Designing a minibinder against an Ilyobacter excinuclease ABC C subunit domain protein

Target sequence: MGKKVPYYIYILRCQDNSLYTGIARDWQKRYIEHLEGRGAKYTRSHKPIGIEGVWEAFGRAEACKVEYFVKSFRKNKKELFLIEDEMLVKEVFQRLQVEIKKEKIILSKI

Starting binder sequence: NEEHLFKLIDNEDFMDSVVFSAIDDAEDQMEELGETDLKAYVSENLESLQETAFHDMFVEAPGISAETLEKYSGEVKRRFNEYLADYFQ

Folding the sequences together gives this model.
């Protein structure tokens, strides 16, 4: 039985105003990787300009379910997840029976 | 089913997430073991890293059956390795 450790779901704003959804054990480190061009293929050609939201899940499998769920929506719905406090938390709980918590975005570097 | 599996392995965003998941595992293991060469560690532990990541990312999240994943494991591994090589580029 593996340990359940925090895992994060994050949404990036890219320079073309598109959104990228990903997961990471350490979202701050992963964000820097995206900024330095070592992230996903998408973010290498659509340079990120900011991180719009971060949510904590308790387990990688749980974070994966949430990522998969978020990626199934069009941009308009993803924008609502960013604007409406707790909407993603509520929908994920209702649809996936997974608990997540929205994180404060505190970047120690630029 | 297998149609769903093949859509997933053709999805660039999804496959990047699968690779990142395996890299996260590798880094956790390396920190515990005192290892410092990520590329070498991943290469030496590739099968076990794939097995764990595939379970979480294909079976647990989207619900691909373990039987379907095993039936096509060679293709899934081949696709994963393409994205892994790109990660280390």
């Amino acid at each position: 039985m593996g340990k359940k450790v925090p895992y994060y779901i994050y949404i990036l704003r890219c320079q073309d105003n598109s959104l990228y959804t990903g997961i990471a054990r350490d979202w701050q480190k992963r964000y820097i990787e995206h900024l330095e061009g070592r992230g996903a293929k998408y973010t290498r050609s659509h340079k990120p300009i900011g991180i719009e939201g971060v949510w904590e899940a308790f387990g990688r499998a749980e974070a994966c379910k949430v990522e998969y769920f978020v990626k199934s929506f069009r941009k308009n719905k993803k924008e609502l997840f960013l604007i409406e406090d707790e909407m993603l938390v509520k929908e994920v709980f209702q649809r996936l029976q997974v608990e997540i918590k929205k994180e404060k975005i505190i970047l120690s570097k630029i | 089913n297998e149609e769903h599996l093949f859509k997933l392995i053709d999805n660039e965003d999804f496959m990047d997430s699968v690779v990142f998941s395996a890299i996260d595992d590798a880094e956790d293991q390396m920190e515990e073991l005192g290892e410092t060469d990520l590329k070498a560690y991943v290469s030496e532990n590739l099968e076990s890293l794939q097995e764990t990541a595939f379970h979480d990312m294909f079976v647990e999240a989207p619900g691909i059956s373990a039987e379907t994943l095993e039936k096509y494991s060679g293709e899934v591994k081949r696709r994963f390795n393409e994205y892994l090589a790109d990660y280390f580029q």

Every structure and every effect on binding described here is computed, not measured.

1. Q: The replacements D28E+H55R would impair recognition of the target. True? A: Not true; predicted recognition stays about steady. In binder helix 2, Glu28 lies against target Arg25 and forms a salt bridge with it, just as Asp28 does. Position 55 in helix 3 makes no lasting contact as either histidine or arginine. Binder Phe20 gains a contact with target His34, but the starting design remains the reference, the best design so far, on which each trial builds.

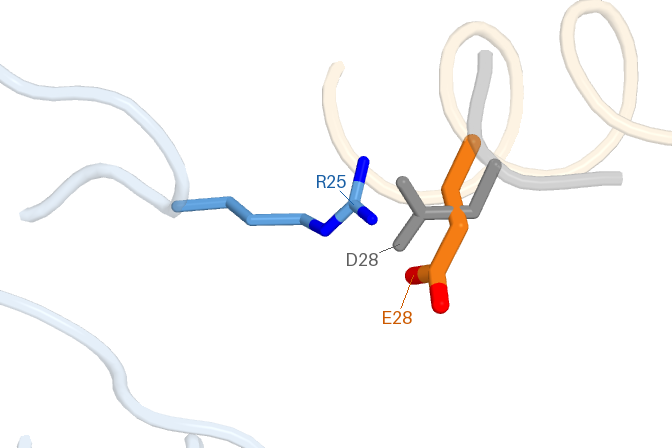
D28E beside target Arg25, with the old side chain in gray, the new one in orange and target residues in blue. The close-ups each come from a single predicted structure, whose polar contacts are dashed; only those that persist from model to model count as bonds in the text.

2. Q: Would ordering D16E give me a better binder than I have now? A: Yes, the prediction is a better binder. Like aspartate, Glu16 in helix 2 rests on target Ala40 and hydrogen-bonds to the backbone of target Lys41. Binder Glu12 gains a salt bridge to that lysine, while binder Tyr83 and Asp86 stop packing against it. The longer side chain may let the helix sit more comfortably against this target loop. D16E is carried forward.

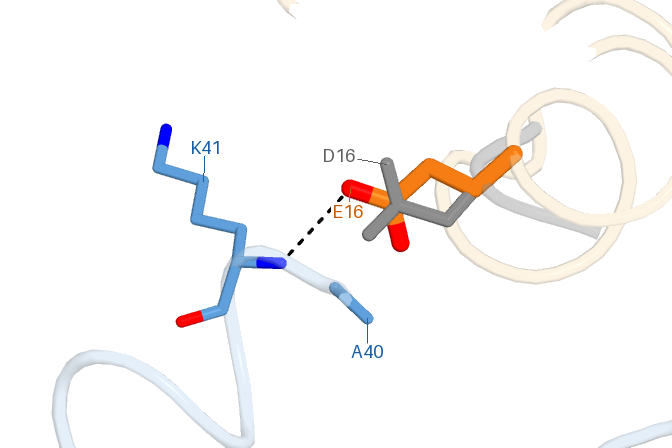
D16E with target Ala40 and Lys41.

3. Q: True or false: compared with the reference, A53V changes binding very little. A: False; predicted binding improves. Ala53 in binder helix 3 only grazes target Arg60, whereas valine packs against it, so the added methyl groups plausibly fill a gap. Binder Ser21 also gains a hydrogen bond to target Tyr7, while the backbones of binder Ser21 and Thr52 lose theirs to target Arg60. A53V joins the reference.

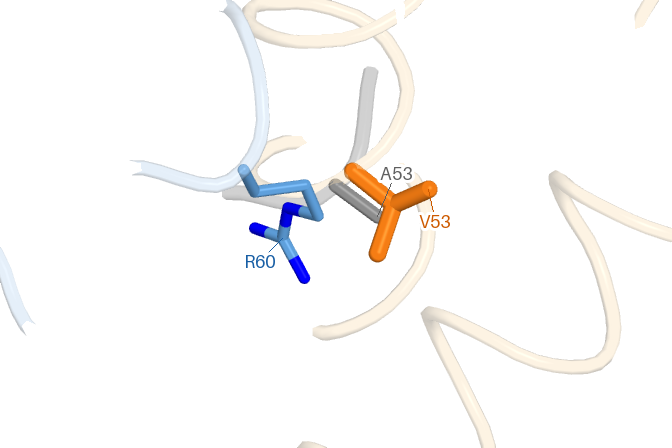
A53V with target Arg60.

4. Q: Could F20L+E27K boost the binder's affinity for the target? A: Yes, the pair is predicted to boost binding. In binder helix 2, Phe20 covers target Arg30, Gly39 and Ala40; Leu20 keeps only Arg30 and adds a hydrogen bond to it through its own backbone. Binder Glu27 pairs with target Lys29 but lies near the like charge of target Glu33, whereas Lys27 forms a salt bridge with Glu33. Relief of that repulsion may help, though neither replacement is tested alone. Both are kept.

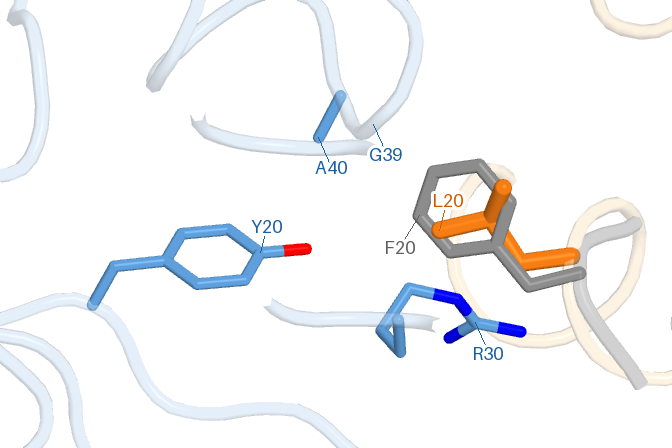
F20L with target Tyr20, Arg30, Gly39 and Ala40.

5. Q: In short, what is the expected effect of E16Q on binding? A: It is expected to diminish binding. Binder Glu16 sits against target Ala40 and Lys41 and hydrogen-bonds to the Lys41 backbone. Glutamine is nearly the same size, yet it loses that bond and hardly reaches either residue, which suggests that the charged carboxylate holds this loop better than a neutral amide. Glu16 stays.

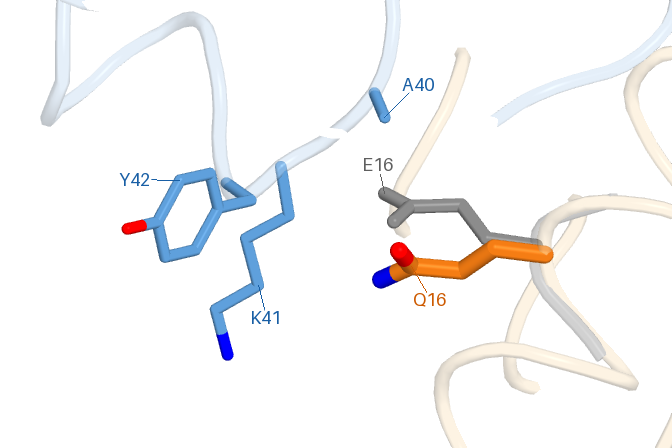
E16Q with target Ala40, Lys41 and Tyr42.

6. Q: How would binding shift if the binder took on H4W+A61Y? A: It is predicted to weaken greatly. His4 in binder helix 1 hydrogen-bonds to target Tyr68, while Trp4 finds no stable partner. In helix 3, binder Ala61 fits against target Ala61 and Cys64, and the much larger tyrosine lies on target Cys64 and Lys65 instead. The lost bond, crowding between the helices, or both could be responsible. Neither replacement is kept.

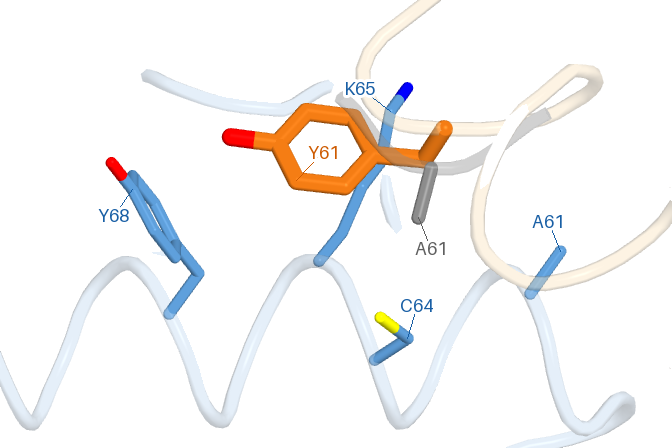
Binder replacement A61Y with target Ala61, Cys64, Lys65 and Tyr68.

7. Q: P62M would impair recognition of the target. True? A: Not true; recognition is predicted to improve. In the reference, Pro62 in binder helix 3 has no persistent contact, but methionine reaches the ring of target Tyr68. Binder Phe14 also settles onto target Cys64 and Tyr68. The added nonpolar packing appears to outweigh the hydrogen bonds lost by binder Ser21 and Asp24. P62M is carried forward.

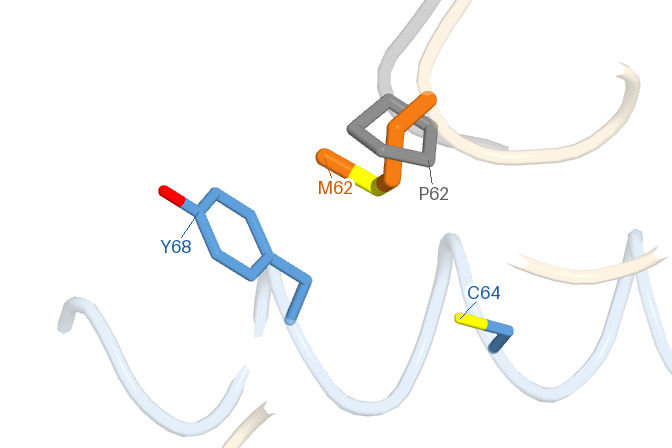
P62M with target Cys64 and Tyr68.

8. Q: Would ordering M62L give me a better binder than the reference? A: No, a roughly equivalent one is predicted. Leucine covers target Tyr68 as methionine does, so either hydrophobic side chain seems to serve. Binder Phe14 loses its contacts with target Cys64 and Tyr68, perhaps offset by binder Val53 meeting target Arg60 and binder Asp24 bonding to the target Arg25 backbone. Met62 stays.

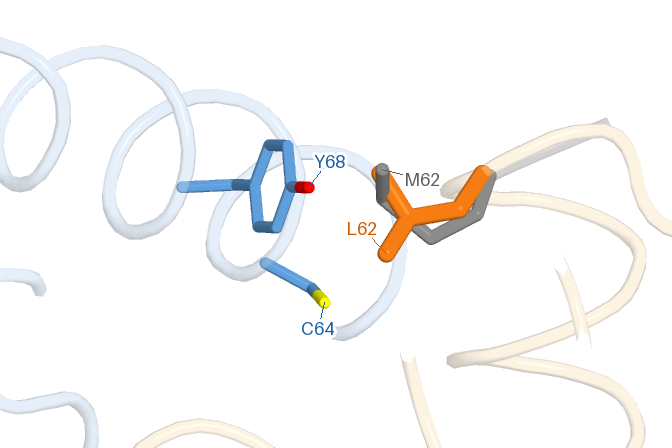
M62L with target Cys64 and Tyr68.

9. Q: True or false: compared with the reference, E16M changes binding very little. A: False; modelled binding deteriorates. Methionine still rests on target Ala40 but does not reproduce glutamate's hydrogen bond to the target Lys41 backbone. New polar contacts from binder Asp24 and Asp86 apparently fail to make up the loss. The reference is unchanged.

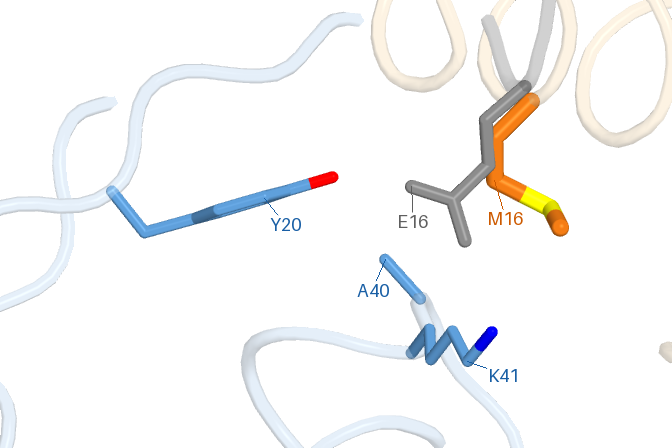
E16M with target Tyr20, Ala40 and Lys41.

10. Q: Could D13E boost affinity for the target? A: No, predicted binding stays about level. Asp13 in binder helix 2 leans on target Lys71, and the longer glutamate only brushes it. The negative charge is retained, and close packing here seems to contribute little. Asp13 stays.

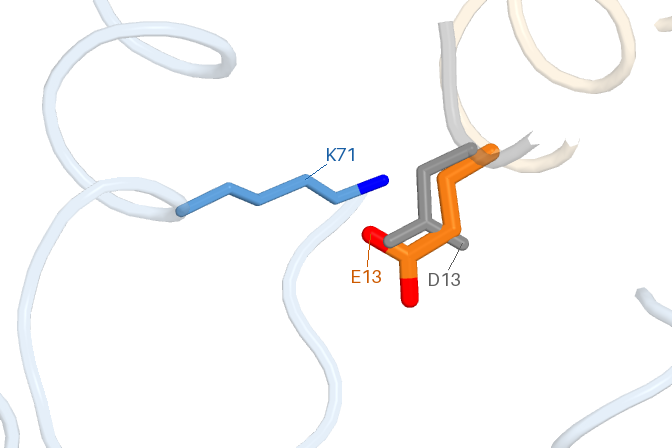
D13E with target Lys71.

11. Q: Briefly, what effect on binding should be expected from D24P? A: It is expected to diminish binding. Asp24 in binder helix 2 forms a salt bridge with target Arg30, despite the nearby like charge of target Glu33. Proline gives up that bridge and makes only a backbone hydrogen bond to target Arg25. The missing charge pair is a likely cause, and proline may also strain the helix. Asp24 is retained.

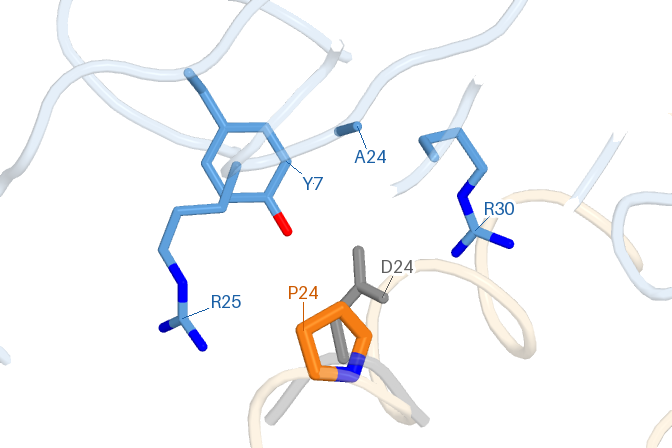
D24P with target Tyr7, Ala24, Arg25 and Arg30.

12. Q: How would binding shift if the binder took on E16I? A: It is predicted to weaken. Isoleucine keeps the contact with target Ala40 but loses the bond to the target Lys41 backbone, and extra hydrogen bonds from binder Leu20 and Asp24 do not rescue it. Glutamine, methionine and isoleucine all lack both the charge and that bond, which points to a need for an acid here. Glu16 stays.

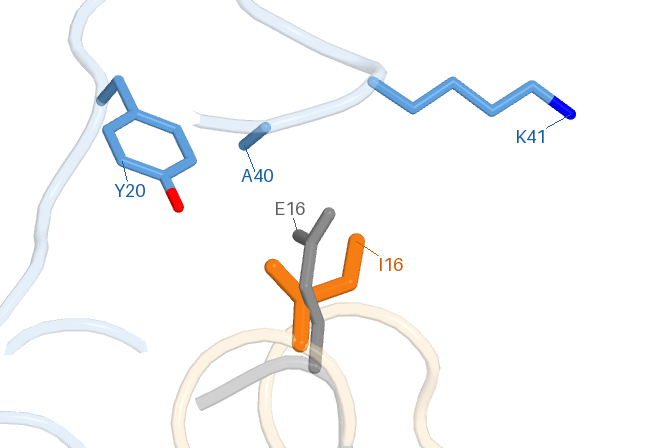
E16I with target Tyr20, Ala40 and Lys41.

13. Q: D28E+T52N would impair recognition of the target. True? A: Not true; computed recognition holds about steady. Binder Glu28 preserves the salt bridge to target Arg25 and adds packing against it, while position 52 in helix 3 skims target Arg60 as either threonine or asparagine. As in trial 1, either acid seems adequate at position 28. Neither replacement is adopted.

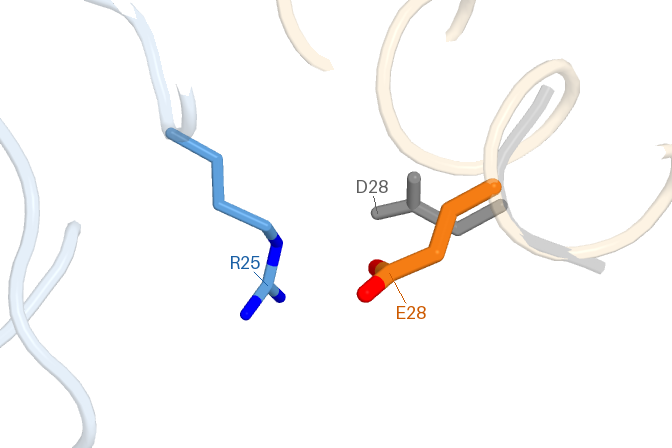
D28E with target Arg25.

14. Q: Would ordering M57Y give me a better binder than I have now? A: No, the two are predicted to be about equivalent. In binder helix 3, tyrosine lies against target Arg60 and Cys64 just as methionine does, so this site seems to have room for a ring. Binder Ser21 gains packing with target Arg60, while binder Phe14 leaves target Cys64. Met57 stays.

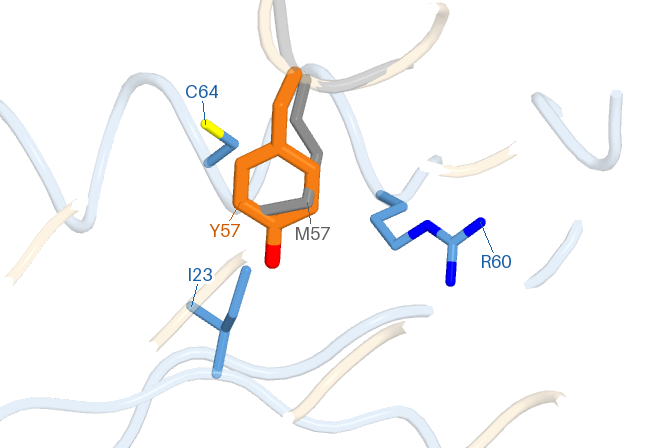
M57Y with target Ile23, Arg60 and Cys64.

15. Q: True or false: compared with the reference, T52Q changes binding very little. A: True, according to the prediction. Binder Thr52 scarcely meets target Arg60, and the longer glutamine reaches target Met1 instead. Chain ends are often mobile, which may be why this contact brings no clear benefit. The reference keeps Thr52.

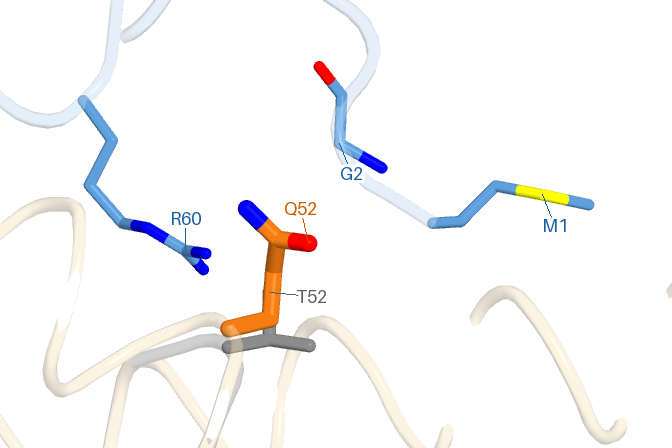
T52Q with target Met1, Gly2 and Arg60.

16. Q: Could K27Y+N81L boost affinity for the target? A: No, binding is expected to stay about level. Binder Tyr27 loses lysine's salt bridge to target Glu33 and only grazes that residue and target Arg38. Position 81 in helix 4 has no lasting contact before or after. Binder Asp24 gains hydrogen bonds to target Tyr7 and the Arg25 backbone, which may compensate, or the lost bridge may simply matter little. Neither replacement is kept.

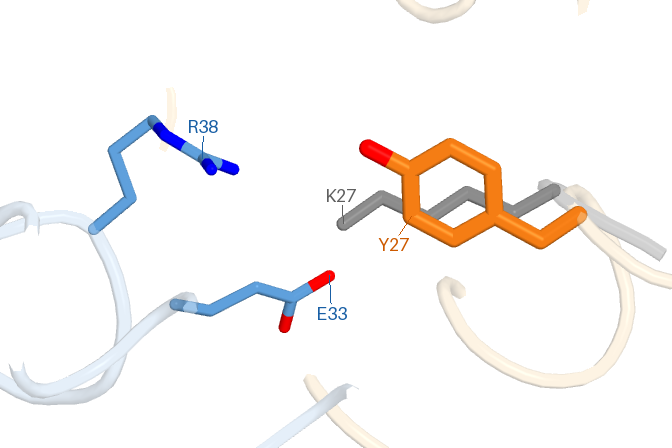
K27Y with target Glu33 and Arg38.

17. Q: What is the expected effect of S21W? A: It is expected to diminish binding greatly. Ser21 in binder helix 2 makes only glancing contact with target Tyr7, Ile23 and Arg60. Tryptophan presses against these and also target Ala24 and Arg25. The added contacts do not themselves explain the loss, but the bulky ring may be too large for this space. Ser21 stays.

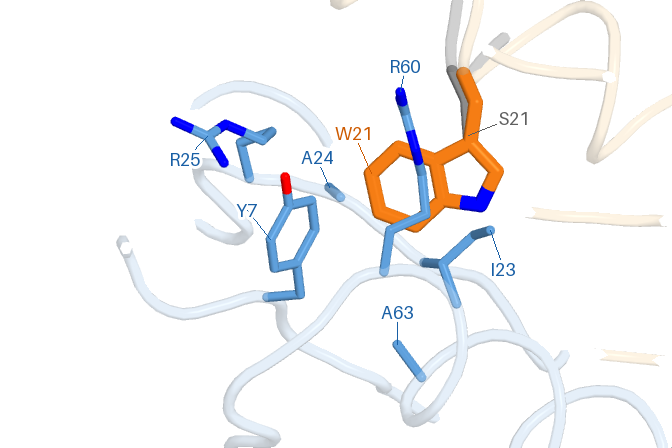
S21W with target Tyr7, Ile23, Ala24, Arg25, Arg60 and Ala63.

The best design overall is the reference established in trial 7, carrying D16E+F20L+E27K+A53V+P62M. It is predicted to bind far better than the starting design, and its interface is modelled with confidence.

Final binder sequence: NEEHLFKLIDNEDFMESVVLSAIDDAKDQMEELGETDLKAYVSENLESLQETVFHDMFVEAMGISAETLEKYSGEVKRRFNEYLADYFQ

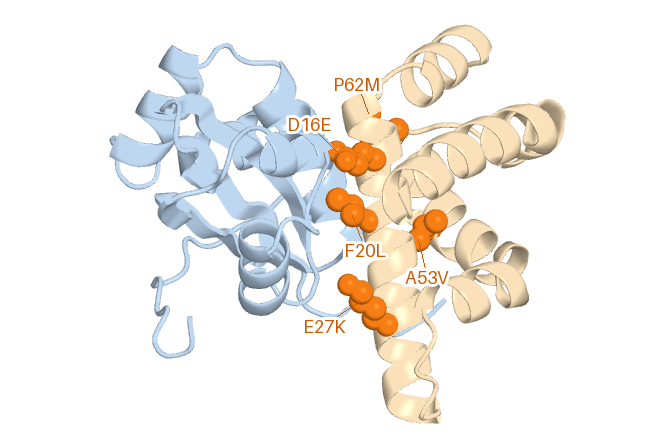
The whole final complex, with the target in pale blue, the binder in pale orange and the side chains that differ from the start as orange spheres.

Against this target, the predictions favor a largely acidic binder helix 2. Position 16 does best as glutamate, bonded to the backbone of target Lys41, and Asp24 pairs with target Arg30. Either acid at position 28 serves target Arg25. Leu20 and Lys27 are favored as a pair, though the lysine's salt bridge appears dispensable. Binder Asp25 and Asp56 pair with target Arg60, and binder Ser17 bonds to target Glu67, but these positions are untested.

On binder helix 3, the predictions favor nonpolar side chains facing the target helix that runs from Arg60 to Tyr68: valine at 53, methionine or tyrosine at 57, and methionine or leucine at 62. They disfavor uncharged replacements at 16, proline at 24 and, most strongly, tryptophan at 21 and the combination H4W+A61Y. The cautious choice is therefore to keep binder His4 and to leave binder positions 21 and 61 small.